# Antibody Fv variants against the Fe-S cluster assembly protein HesB

A surface rich in carboxylates is difficult to bind, because each charged group taken out of water needs a new partner. The site considered here, on the Fe-S cluster assembly protein HesB from Streptosporangiaceae, is mainly a helix and neighbouring loops, where acidic side chains mix with an arginine and a few nonpolar groups. The binder is an antibody Fv. All structures and binding outcomes here are computed, not measured.

Target sequence: MLTLTDNAVEAIRDLMVGEDVPADAGLRISPKPDEAGTLEVALASTPQAGDQVVEKEDVRVFVAEEAVPILDDKSLDAQPGTPGHPTFRLDRVT

Starting Fv: VH: QVQLVQSGAEVKKPGASVKVSCKAFGYNFTGDFIHWVRQAPGQGLEWVGWIYPRLNYTRYAQKFQGRVTMTRDTSISTAYMELSRLRSDDTAVYYCARGNRRKFGGLGSWGQGTMVTVSS VL: DIQMTQSPSSVSASVGDRVTIACQASQYINKFLNWYQQRPGKAPQLLIYAVSTLESGVPSRFSGSGSGTDFTLTINSLQPEDFATYYCQQTYTRPSTFGGGTKLEIK

Computed backbone of the complex, before any changes:
Amino acid sequence: MLTLTDNAVEAIRDLMVGEDVPADAGLRISPKPDEAGTLEVALASTPQAGDQVVEKEDVRVFVAEEAVPILDDKSLDAQPGTPGHPTFRLDRVT
Amino acid sequence: QVQLVQSGAEVKKPGASVKVSCKAFGYNFTGDFIHWVRQAPGQGLEWVGWIYPRLNYTRYAQKFQGRVTMTRDTSISTAYMELSRLRSDDTAVYYCARGNRRKFGGLGSWGQGTMVTVSS
Amino acid sequence: DIQMTQSPSSVSASVGDRVTIACQASQYINKFLNWYQQRPGKAPQLLIYAVSTLESGVPSRFSGSGSGTDFTLTINSLQPEDFATYYCQQTYTRPSTFGGGTKLEIK
């Protein structure tokens, strides 16, 4: 199951502060439809059918069903880019 | 011991501005929201807005948009609410309150309130 | 904006009574419903968050229930210090909104 670093949790909180989404929204990770092997992230108000829901503290990540096997051994991390605009990355969990 | 200490009562004339301060103690000031909530005499609670000190983000209730400014000084753990072009119906107690997502936006710590009286 | 409707607007009760206060949201708010107690001349205090979770230091005679749009605060075995005004609040969508309040008076 995808894990979340403390940096990723903080980054998701910051994104949710900047957007007018419902309080139970989360970050959705899914395959990019026009680029095979590429994942995309976006805030989503609700999980879609078949999504895996990963929770840590007060944040949620929705993993598209197709992406679950890809992310099962990964950690979602983040670092500050521009203030309020974090950069997410995936690291392999060893 | 989380504590929020507000500035003292203010008496203002219509058309003036008021700036209320809210000094925070006992927690990481930048990590949580500061909300401003007012209560007119004999009335209920009315949300004015919030500031997120970490990023200096603000949101205001629509009825106050253009008249309210929320700021902070992280070096002294203090939030401010300034309300301009005051009217008699702005007479209220103004509270600051601390909230975060871990308590589902529940406002777990409140300042003592600042009475703002607008009269000619 | 989500309207929060509290009922009743006031209630008279005796020490030892059980009282229920209702709060209804105009739209779905998940579990983002909080309750506050305000004694005369004092700031509000958080009583319950996330529908049913008691804030630290709140006596177990207070409980919350409900889901979606319909929520209830229950006070079992009223004590003299419980005579106050109670507010619900939704924090699901912006702007956050409060109910109109329920004043609990001693009979």
């Amino acid at each position: 199951m995808l894990t979340l670093t403390d940096n990723a949790v903080e980054a998701i909180r910051d994104l949710m502060v900047g957007e007018d989404v419902p309080a139970d929204a989360g970050l959705r990770i899914s395959p990019k439809p026009d680029e095979a092997g590429t994942l995309e992230v976006a805030l989503a108000s609700t999980p879609q059918a078949g999504d895996q829901v990963v929770e840590k503290e007060d944040v949620r990540v929705f993993v598209a069903e197709e992406a679950v096997p890809i992310l099962d051994d990964k950690s979602l991390d983040a670092q500050p880019g521009t203030p309020g605009h974090p950069t997410f990355r995936l690291d392999r969990v060893t | 011991q989380v504590q929020l200490v507000q500035s003292g009562a203010e008496v203002k004339k219509p058309g003036a501005s008021v700036k209320v301060s809210c000094k925070a103690f006992g927690y990481n000031f930048t990590g949580d929201f500061i909300h401003w909530v007012r209560q007119a005499p004999g009335q209920g609670l009315e949300w004015v807005g919030w500031i997120y000190p970490r990023l200096n983000y603000t949101r205001y209730a629509q009825k106050f948009q253009g008249r309210v400014t929320m700021t902070r000084d992280t070096s002294i753990s203090t939030a401010y609410m300034e309300l301009s072009r005051l009217r008699s119906d702005d007479t209220a107690v103004y509270y600051c309150a601390r909230g975060n997502r871990r308590k589902f936006g529940g406002l777990g710590s409140w300042g003592q309130g600042t009475m703002v009286t607008v009269s000619s | 904006d989500i309207q929060m409707t509290q009922s009743p607007s006031s209630v008279s009760a005796s020490v030892g009574d059980r009282v229920t206060i209702a709060c209804q949201a105009s739209q779905y708010i998940n579990k983002f419903l909080n309750w506050y107690q305000q004694r005369p001349g004092k700031a509000p205090q958080l009583l319950i968050y996330a529908v049913s979770t008691l804030e630290s230091g709140v006596p177990s005679r207070f409980s919350g229930s409900g889901s979606g749009t319909d929520f209830t605060l229950t006070i079992n075995s009223l004590q003299p210090e419980d005579f106050a005004t109670y507010y619900c609040q939704q924090t699901y969508t912006r702007p956050s909104t409060f109910g109109g309040g329920t004043k609990l008076e001693i009979k």

The prefixes H: and L: mark the binder's heavy and light chains, and unprefixed residues belong to the target. Numbering is sequential along each chain. Each trial is compared with its parent, the best design up to that point.

## Trial 1: H:Arg101Asp + H:Arg102Phe

In CDR-H3, H:Arg101 lies against Arg13 and forms a salt bridge with Asp58, while H:Arg102 pairs with Glu57 near the like charge of Arg13. Scored against the target, the double variant shows a large loss in predicted affinity.

The variant cannot be placed reliably, so its contacts are unknown. Removing both salt bridges and bringing a carboxylate toward Asp58 are plausible causes, but the mutations cannot be judged separately. The parent is kept.

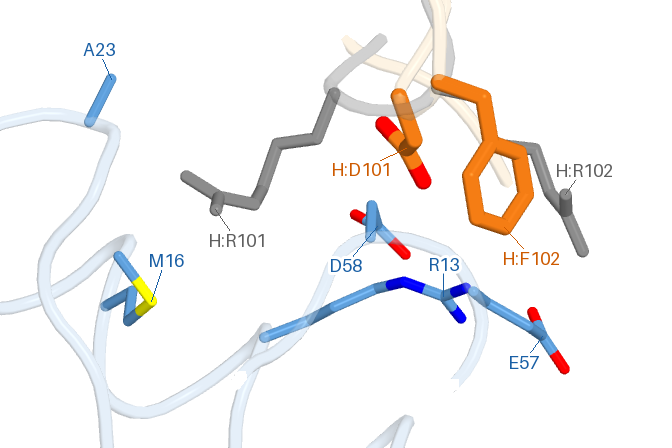
H:Arg101Asp + H:Arg102Phe overlaid on the parent's pose, with old side chains gray, new ones orange, and target residues Arg13, Met16, Ala23, Glu57 and Asp58 blue. Here and below, any dashes link polar atoms that lie close in one sampled model; the text follows the consensus of the predictions, so the two can differ.

## Trial 2: H:Trp50Val

H:Trp50, in CDR-H2, rests against Val17 of the target helix. With valine in place, the target is predicted to be engaged less well than by the parent.

H:Val50 makes no persistent target contact, probably because it is too short. H:Leu55 now meets Val17, H:Tyr57 trades its Gly18 contact for a hydrogen bond to Asp20, and L:Arg94 loses its bond to the Met16 backbone. Tryptophan stays.

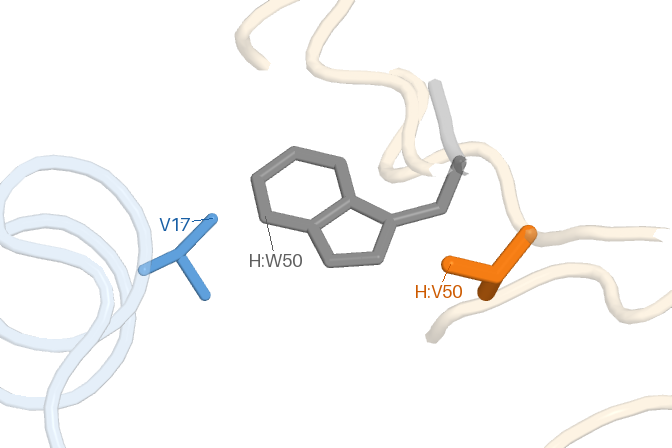
H:Trp50Val beside target Val17.

## Trial 3: L:Tyr92Asn

L:Tyr92, in CDR-L3, covers Pro22 and Asp24, hydrogen-bonds to Asp24, and pairs backbone to backbone with Ala23. Asparagine leaves the Fv a weaker predicted binder.

At this position only the backbone bond survives, and neighbouring L:Arg94 loses its hydrogen bonds to the main chain of Met16, Val17 and Glu19. A short side chain appears unable to span this target loop. The mutation is dropped.

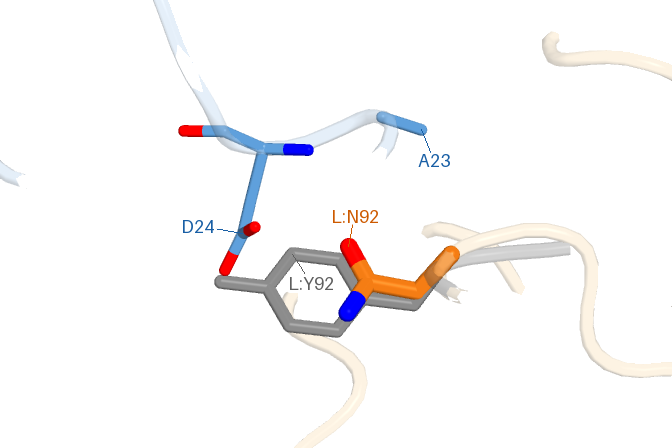
L:Tyr92Asn with target Ala23 and Asp24, the parent overlaid on the variant's pose.

## Trial 4: H:Arg101Phe + H:Gly108Asp

Both positions are in CDR-H3. H:Arg101 contacts Arg13 and pairs with Asp58, whereas H:Gly108 has no lasting contact with the target. The net prediction for this pair is improved binding.

H:Phe101 gives up the salt bridge but lies against Arg13, Val17 and Asp58, and H:Asp108 gains no stable contact. The ring may help by covering Val17 and removing a positive charge beside Arg13, although an indirect effect of the aspartate cannot be excluded. Both mutations are carried forward.

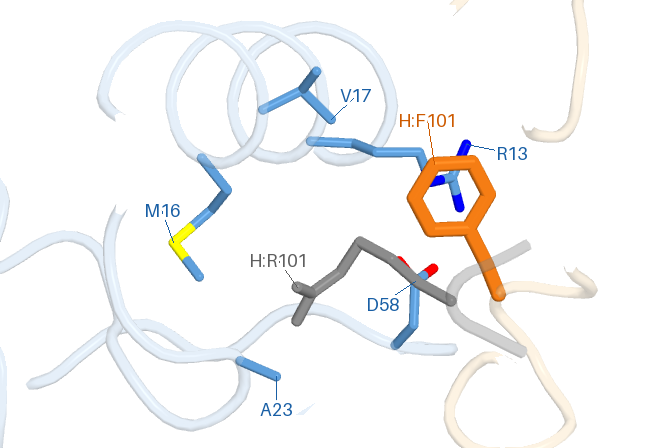
H:Arg101Phe among target Arg13, Met16, Val17, Ala23 and Asp58.

## Trial 5: L:Pro95Arg

L:Pro95 sits in CDR-L3 without consistently touching the target. Once it becomes arginine, the Fv is expected to grip the target more tightly than the parent does.

The arginine finds no regular partner on the target either, while L:Thr93 loses contact with Pro22 and L:Arg94 loses its salt bridge to Asp20. The contacts do not explain the gain, though replacing proline might let the loop settle differently. L:Arg95 joins the parent.

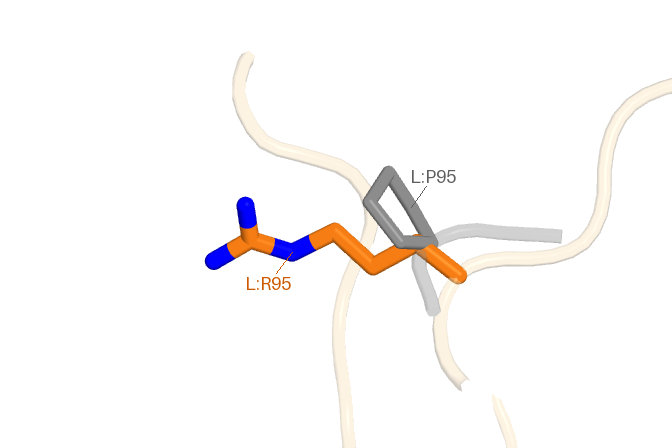
L:Pro95Arg, with no target residue near enough to draw.

## Trial 6: H:Tyr52Arg

H:Tyr52, in CDR-H2, hydrogen-bonds to Asp14 and lies across Asp14 and Val17. Evaluated against the target, the arginine variant shows a large loss in computed affinity.

H:Arg52 forms salt bridges with Glu10 and Asp14 and still touches Val17, but H:Arg54 no longer sits closely against Asp14, and H:Phe101 loses Val17. Because H:Arg54 already serves these carboxylates, a second arginine may crowd and repel it. Added salt bridges need not repay the loss of a well-fitted ring, and tyrosine is retained.

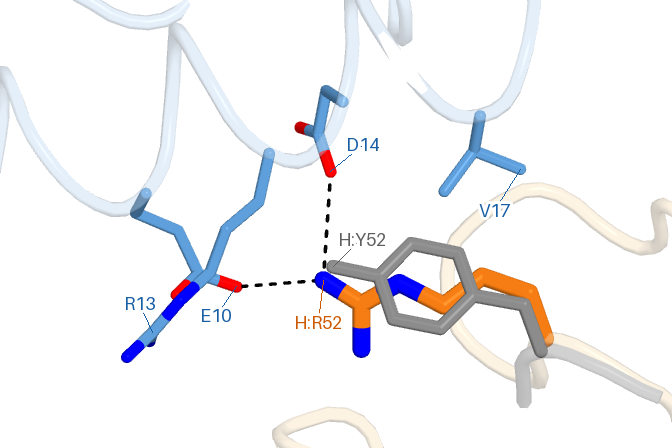
H:Tyr52Arg with target Glu10, Arg13, Asp14 and Val17.

## Trial 7: H:Tyr52Ala + H:Arg102Tyr

In the parent, H:Tyr52 engages Asp14 and Val17, and H:Arg102 forms a salt bridge with Glu57 close to Arg13. With both mutations in place, modelled engagement of the target is far worse than the parent's.

No dependable binding geometry emerges. Alanine lacks both the ring and the hydroxyl, so the result fits a need for H:Tyr52, but the charge removed from H:Arg102 may also matter. Neither mutation is kept.

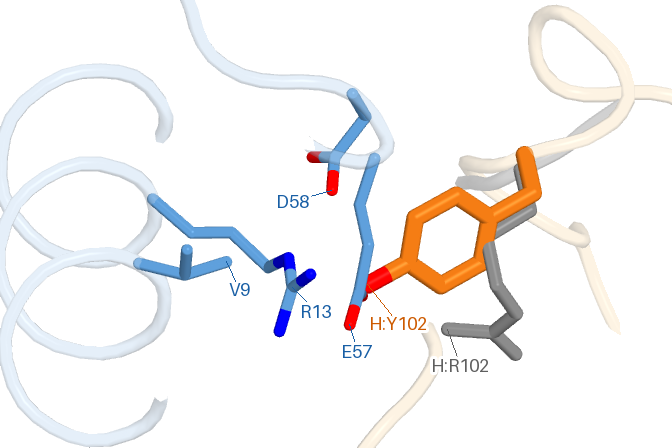
H:Arg102Tyr overlaid on the parent's pose, with target Val9, Arg13, Glu57 and Asp58.

## Trial 8: H:Phe104Lys

H:Phe104 belongs to CDR-H3 but makes no sustained target contact. Lysine leaves the Fv an about equally good binder in the prediction.

H:Lys104 also stays clear of the target, which probably explains why so large a chemical change is tolerated. The parent is unchanged.

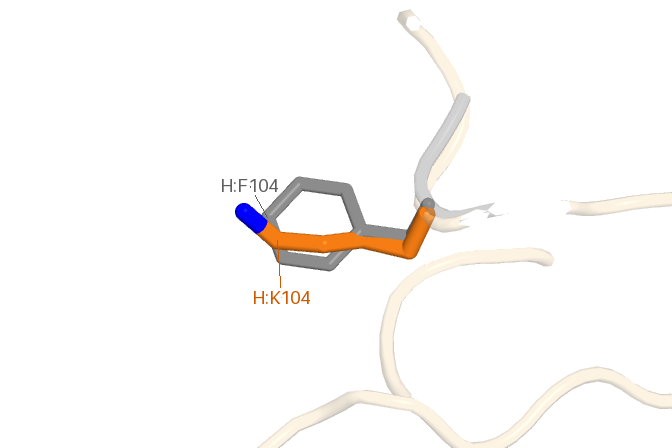
H:Phe104Lys, with no target residue within drawing range.

## Trial 9: H:Tyr57Trp + L:Tyr92Val

H:Tyr57, in CDR-H2, covers Val17 and Gly18, while L:Tyr92 runs along Pro22, Ala23 and Asp24. The overall prediction for this pair is much poorer binding.

H:Trp57 keeps the old contacts and adds Asp14. L:Val92 retains the Ala23 backbone bond and touches Asp24, but loses Pro22 and the hydrogen bond to Asp24. Elsewhere, the salt bridge from H:Arg102 to Glu57 disappears. The earlier asparagine result makes the shortened light-chain residue a likely contributor, without clearing the tryptophan. Both are discarded.

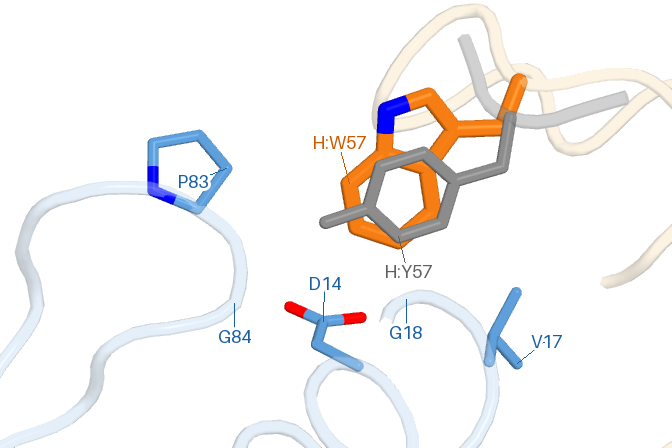
H:Tyr57Trp with target Asp14, Val17, Gly18, Pro83 and Gly84.

## Trial 10: H:Phe33Leu

H:Phe33, in CDR-H1, is among the aromatic residues surrounding Val17. Once leucine replaces it, the Fv is predicted to hold the target more tightly than the parent does.

H:Leu33 only grazes Val17, while L:Arg94 gains a hydrogen bond to the Glu19 backbone. Since direct contact decreases, the benefit may be indirect, with a smaller hydrophobic residue letting its neighbours fit better. This variant becomes the parent.

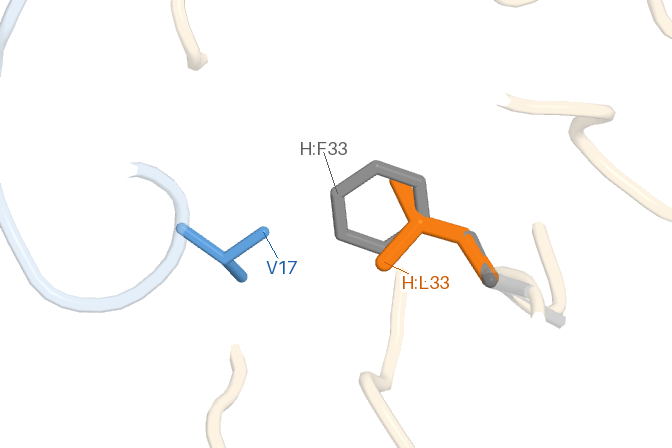
H:Phe33Leu next to target Val17.

## Trial 11: H:Arg102Lys

In the current parent, H:Arg102 leans on Glu57 with its charge near Arg13. Assessed against the target, the lysine variant shows essentially no change in predicted affinity.

H:Lys102 keeps the Glu57 contact without the close approach to Arg13. Either long cation seems adequate, suggesting that the like-charge proximity costs little. Arginine remains.

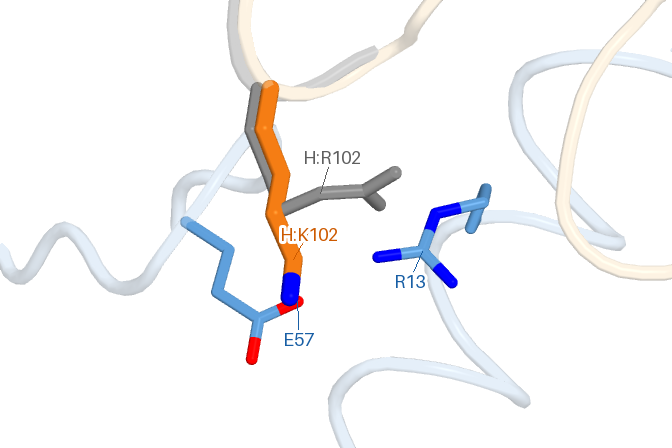
H:Arg102Lys with target Arg13 and Glu57.

## Trial 12: H:Leu33Pro

H:Leu33 has only marginal contact with Val17. With proline in place, the target is expected to be engaged worse than by the parent.

H:Pro33 has no stable target contact, and the bond from L:Arg94 to the Glu19 backbone is lost, although some packing is gained elsewhere, including H:Arg54 against Pro83. Proline may distort CDR-H1 or underfill a space that suits leucine. Leucine is kept.

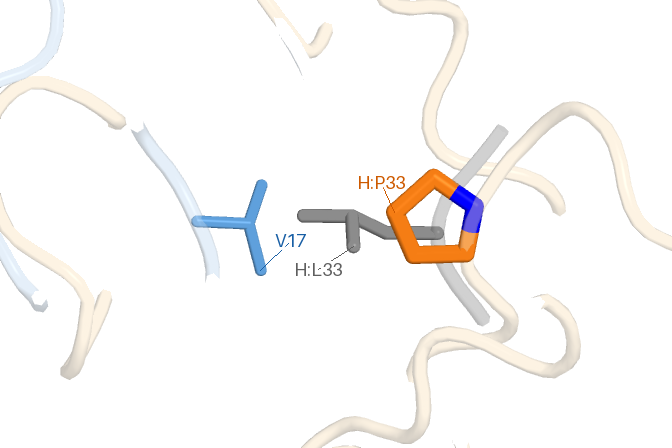
H:Leu33Pro near target Val17.

## Trial 13: H:Tyr57Thr + H:Phe101Asp

H:Tyr57 lies over Val17 and Gly18, and H:Phe101 meets Arg13, Val17 and Asp58. Together, the mutations leave the Fv a far weaker predicted binder.

H:Thr57 keeps Val17 but loses Gly18. H:Asp101 forms a salt bridge with Arg13, yet leaves Val17 and sits beside the like charge of Asp58. L:Arg94 also loses its Glu19 bond. Reduced helix coverage and carboxylate repulsion may both contribute, and neither mutation is adopted.

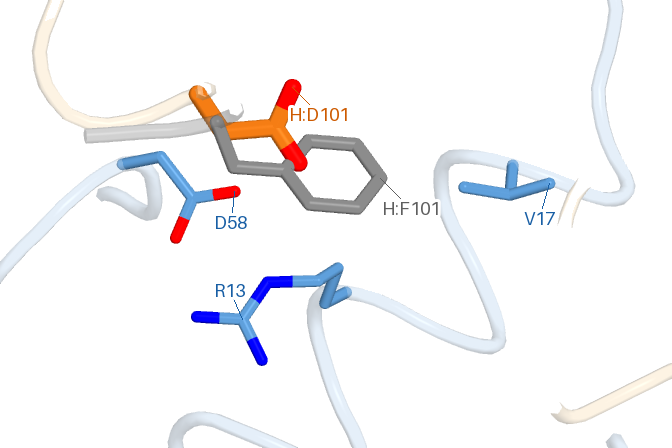
H:Phe101Asp with target Arg13, Val17 and Asp58.

## Trial 14: L:Tyr92Arg

L:Tyr92 contacts Pro22 and Asp24, with hydrogen bonds to Asp24 and the Ala23 backbone. On balance, predicted binding is about unaffected by arginine.

L:Arg92 preserves the packing and the backbone bond, and engages Asp24 through a salt bridge. Unlike asparagine and valine, it still reaches Pro22, suggesting that length and a polar tip matter more here than aromaticity. The parent keeps tyrosine.

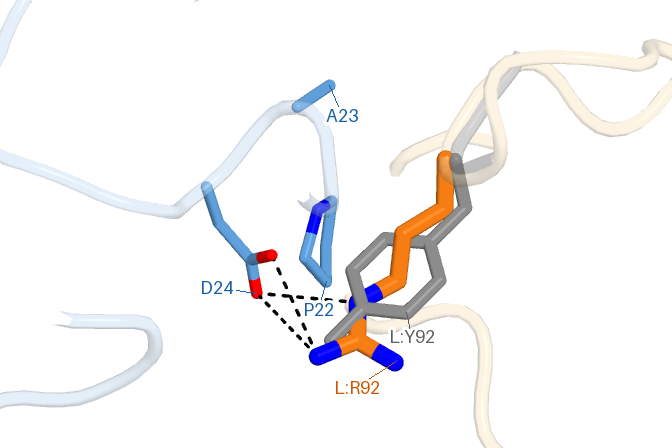
L:Tyr92Arg with target Pro22, Ala23 and Asp24.

## Trial 15: L:Phe32Tyr

L:Phe32, in CDR-L1, sits against Ala23 and Asp24. Once tyrosine is introduced, the Fv is expected to grip the target about as tightly as the parent does.

The ring keeps the same contacts, and the added hydroxyl apparently finds no target partner. Phenylalanine is retained.

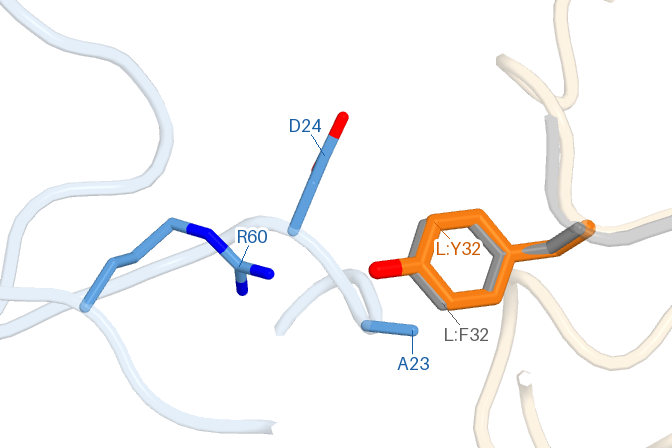
L:Phe32Tyr with target Ala23, Asp24 and Arg60.

## H:Phe33Leu + H:Arg101Phe + H:Gly108Asp + L:Pro95Arg

The best design overall carries these four mutations. It has a confidently modelled interface and is predicted to bind far better than the starting Fv.

Final Fv: VH: QVQLVQSGAEVKKPGASVKVSCKAFGYNFTGDLIHWVRQAPGQGLEWVGWIYPRLNYTRYAQKFQGRVTMTRDTSISTAYMELSRLRSDDTAVYYCARGNFRKFGGLDSWGQGTMVTVSS VL: DIQMTQSPSSVSASVGDRVTIACQASQYINKFLNWYQQRPGKAPQLLIYAVSTLESGVPSRFSGSGSGTDFTLTINSLQPEDFATYYCQQTYTRRSTFGGGTKLEIK

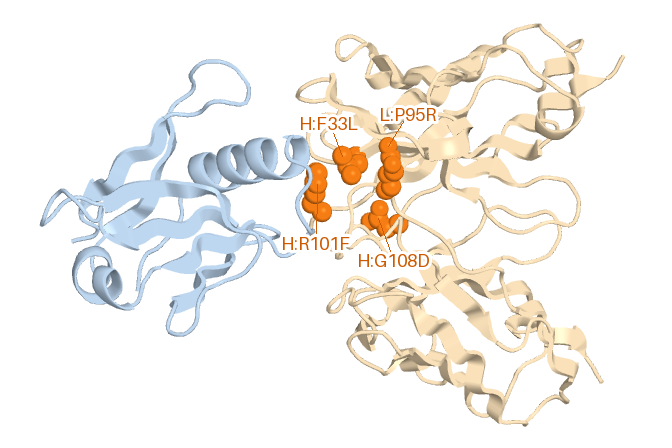
The whole final complex, with the target pale blue, the binder pale orange, and side chains that differ from the start as orange spheres.

On the target helix, the predictions favor aromatic cover around Val17, supplied by H:Trp50, H:Tyr52, H:Tyr57 and H:Phe101, although only the first two are tested individually. Polar partners border this patch: H:Tyr52 bonds to Asp14, H:Arg54 pairs with Glu10 and Asp14, and L:Arg94 holds the backbone of Met16 and Glu19. Arginine or lysine suits H:102 beside Glu57.

Along the loop from Pro22 to Asp24, they favor a long, hydrogen-bond-donating side chain at L:92, either tyrosine or arginine, and accept phenylalanine or tyrosine at L:32. Leucine at H:33 and arginine at L:95 are preferred despite little or no direct contact.

The predictions disfavor short side chains at H:50 and L:92, proline at H:33 and arginine at H:52. Aspartate at H:101, seen only in double variants, is also suspect. Despite its many charges, this site appears to reward a close fit around Val17 more than additional salt bridges.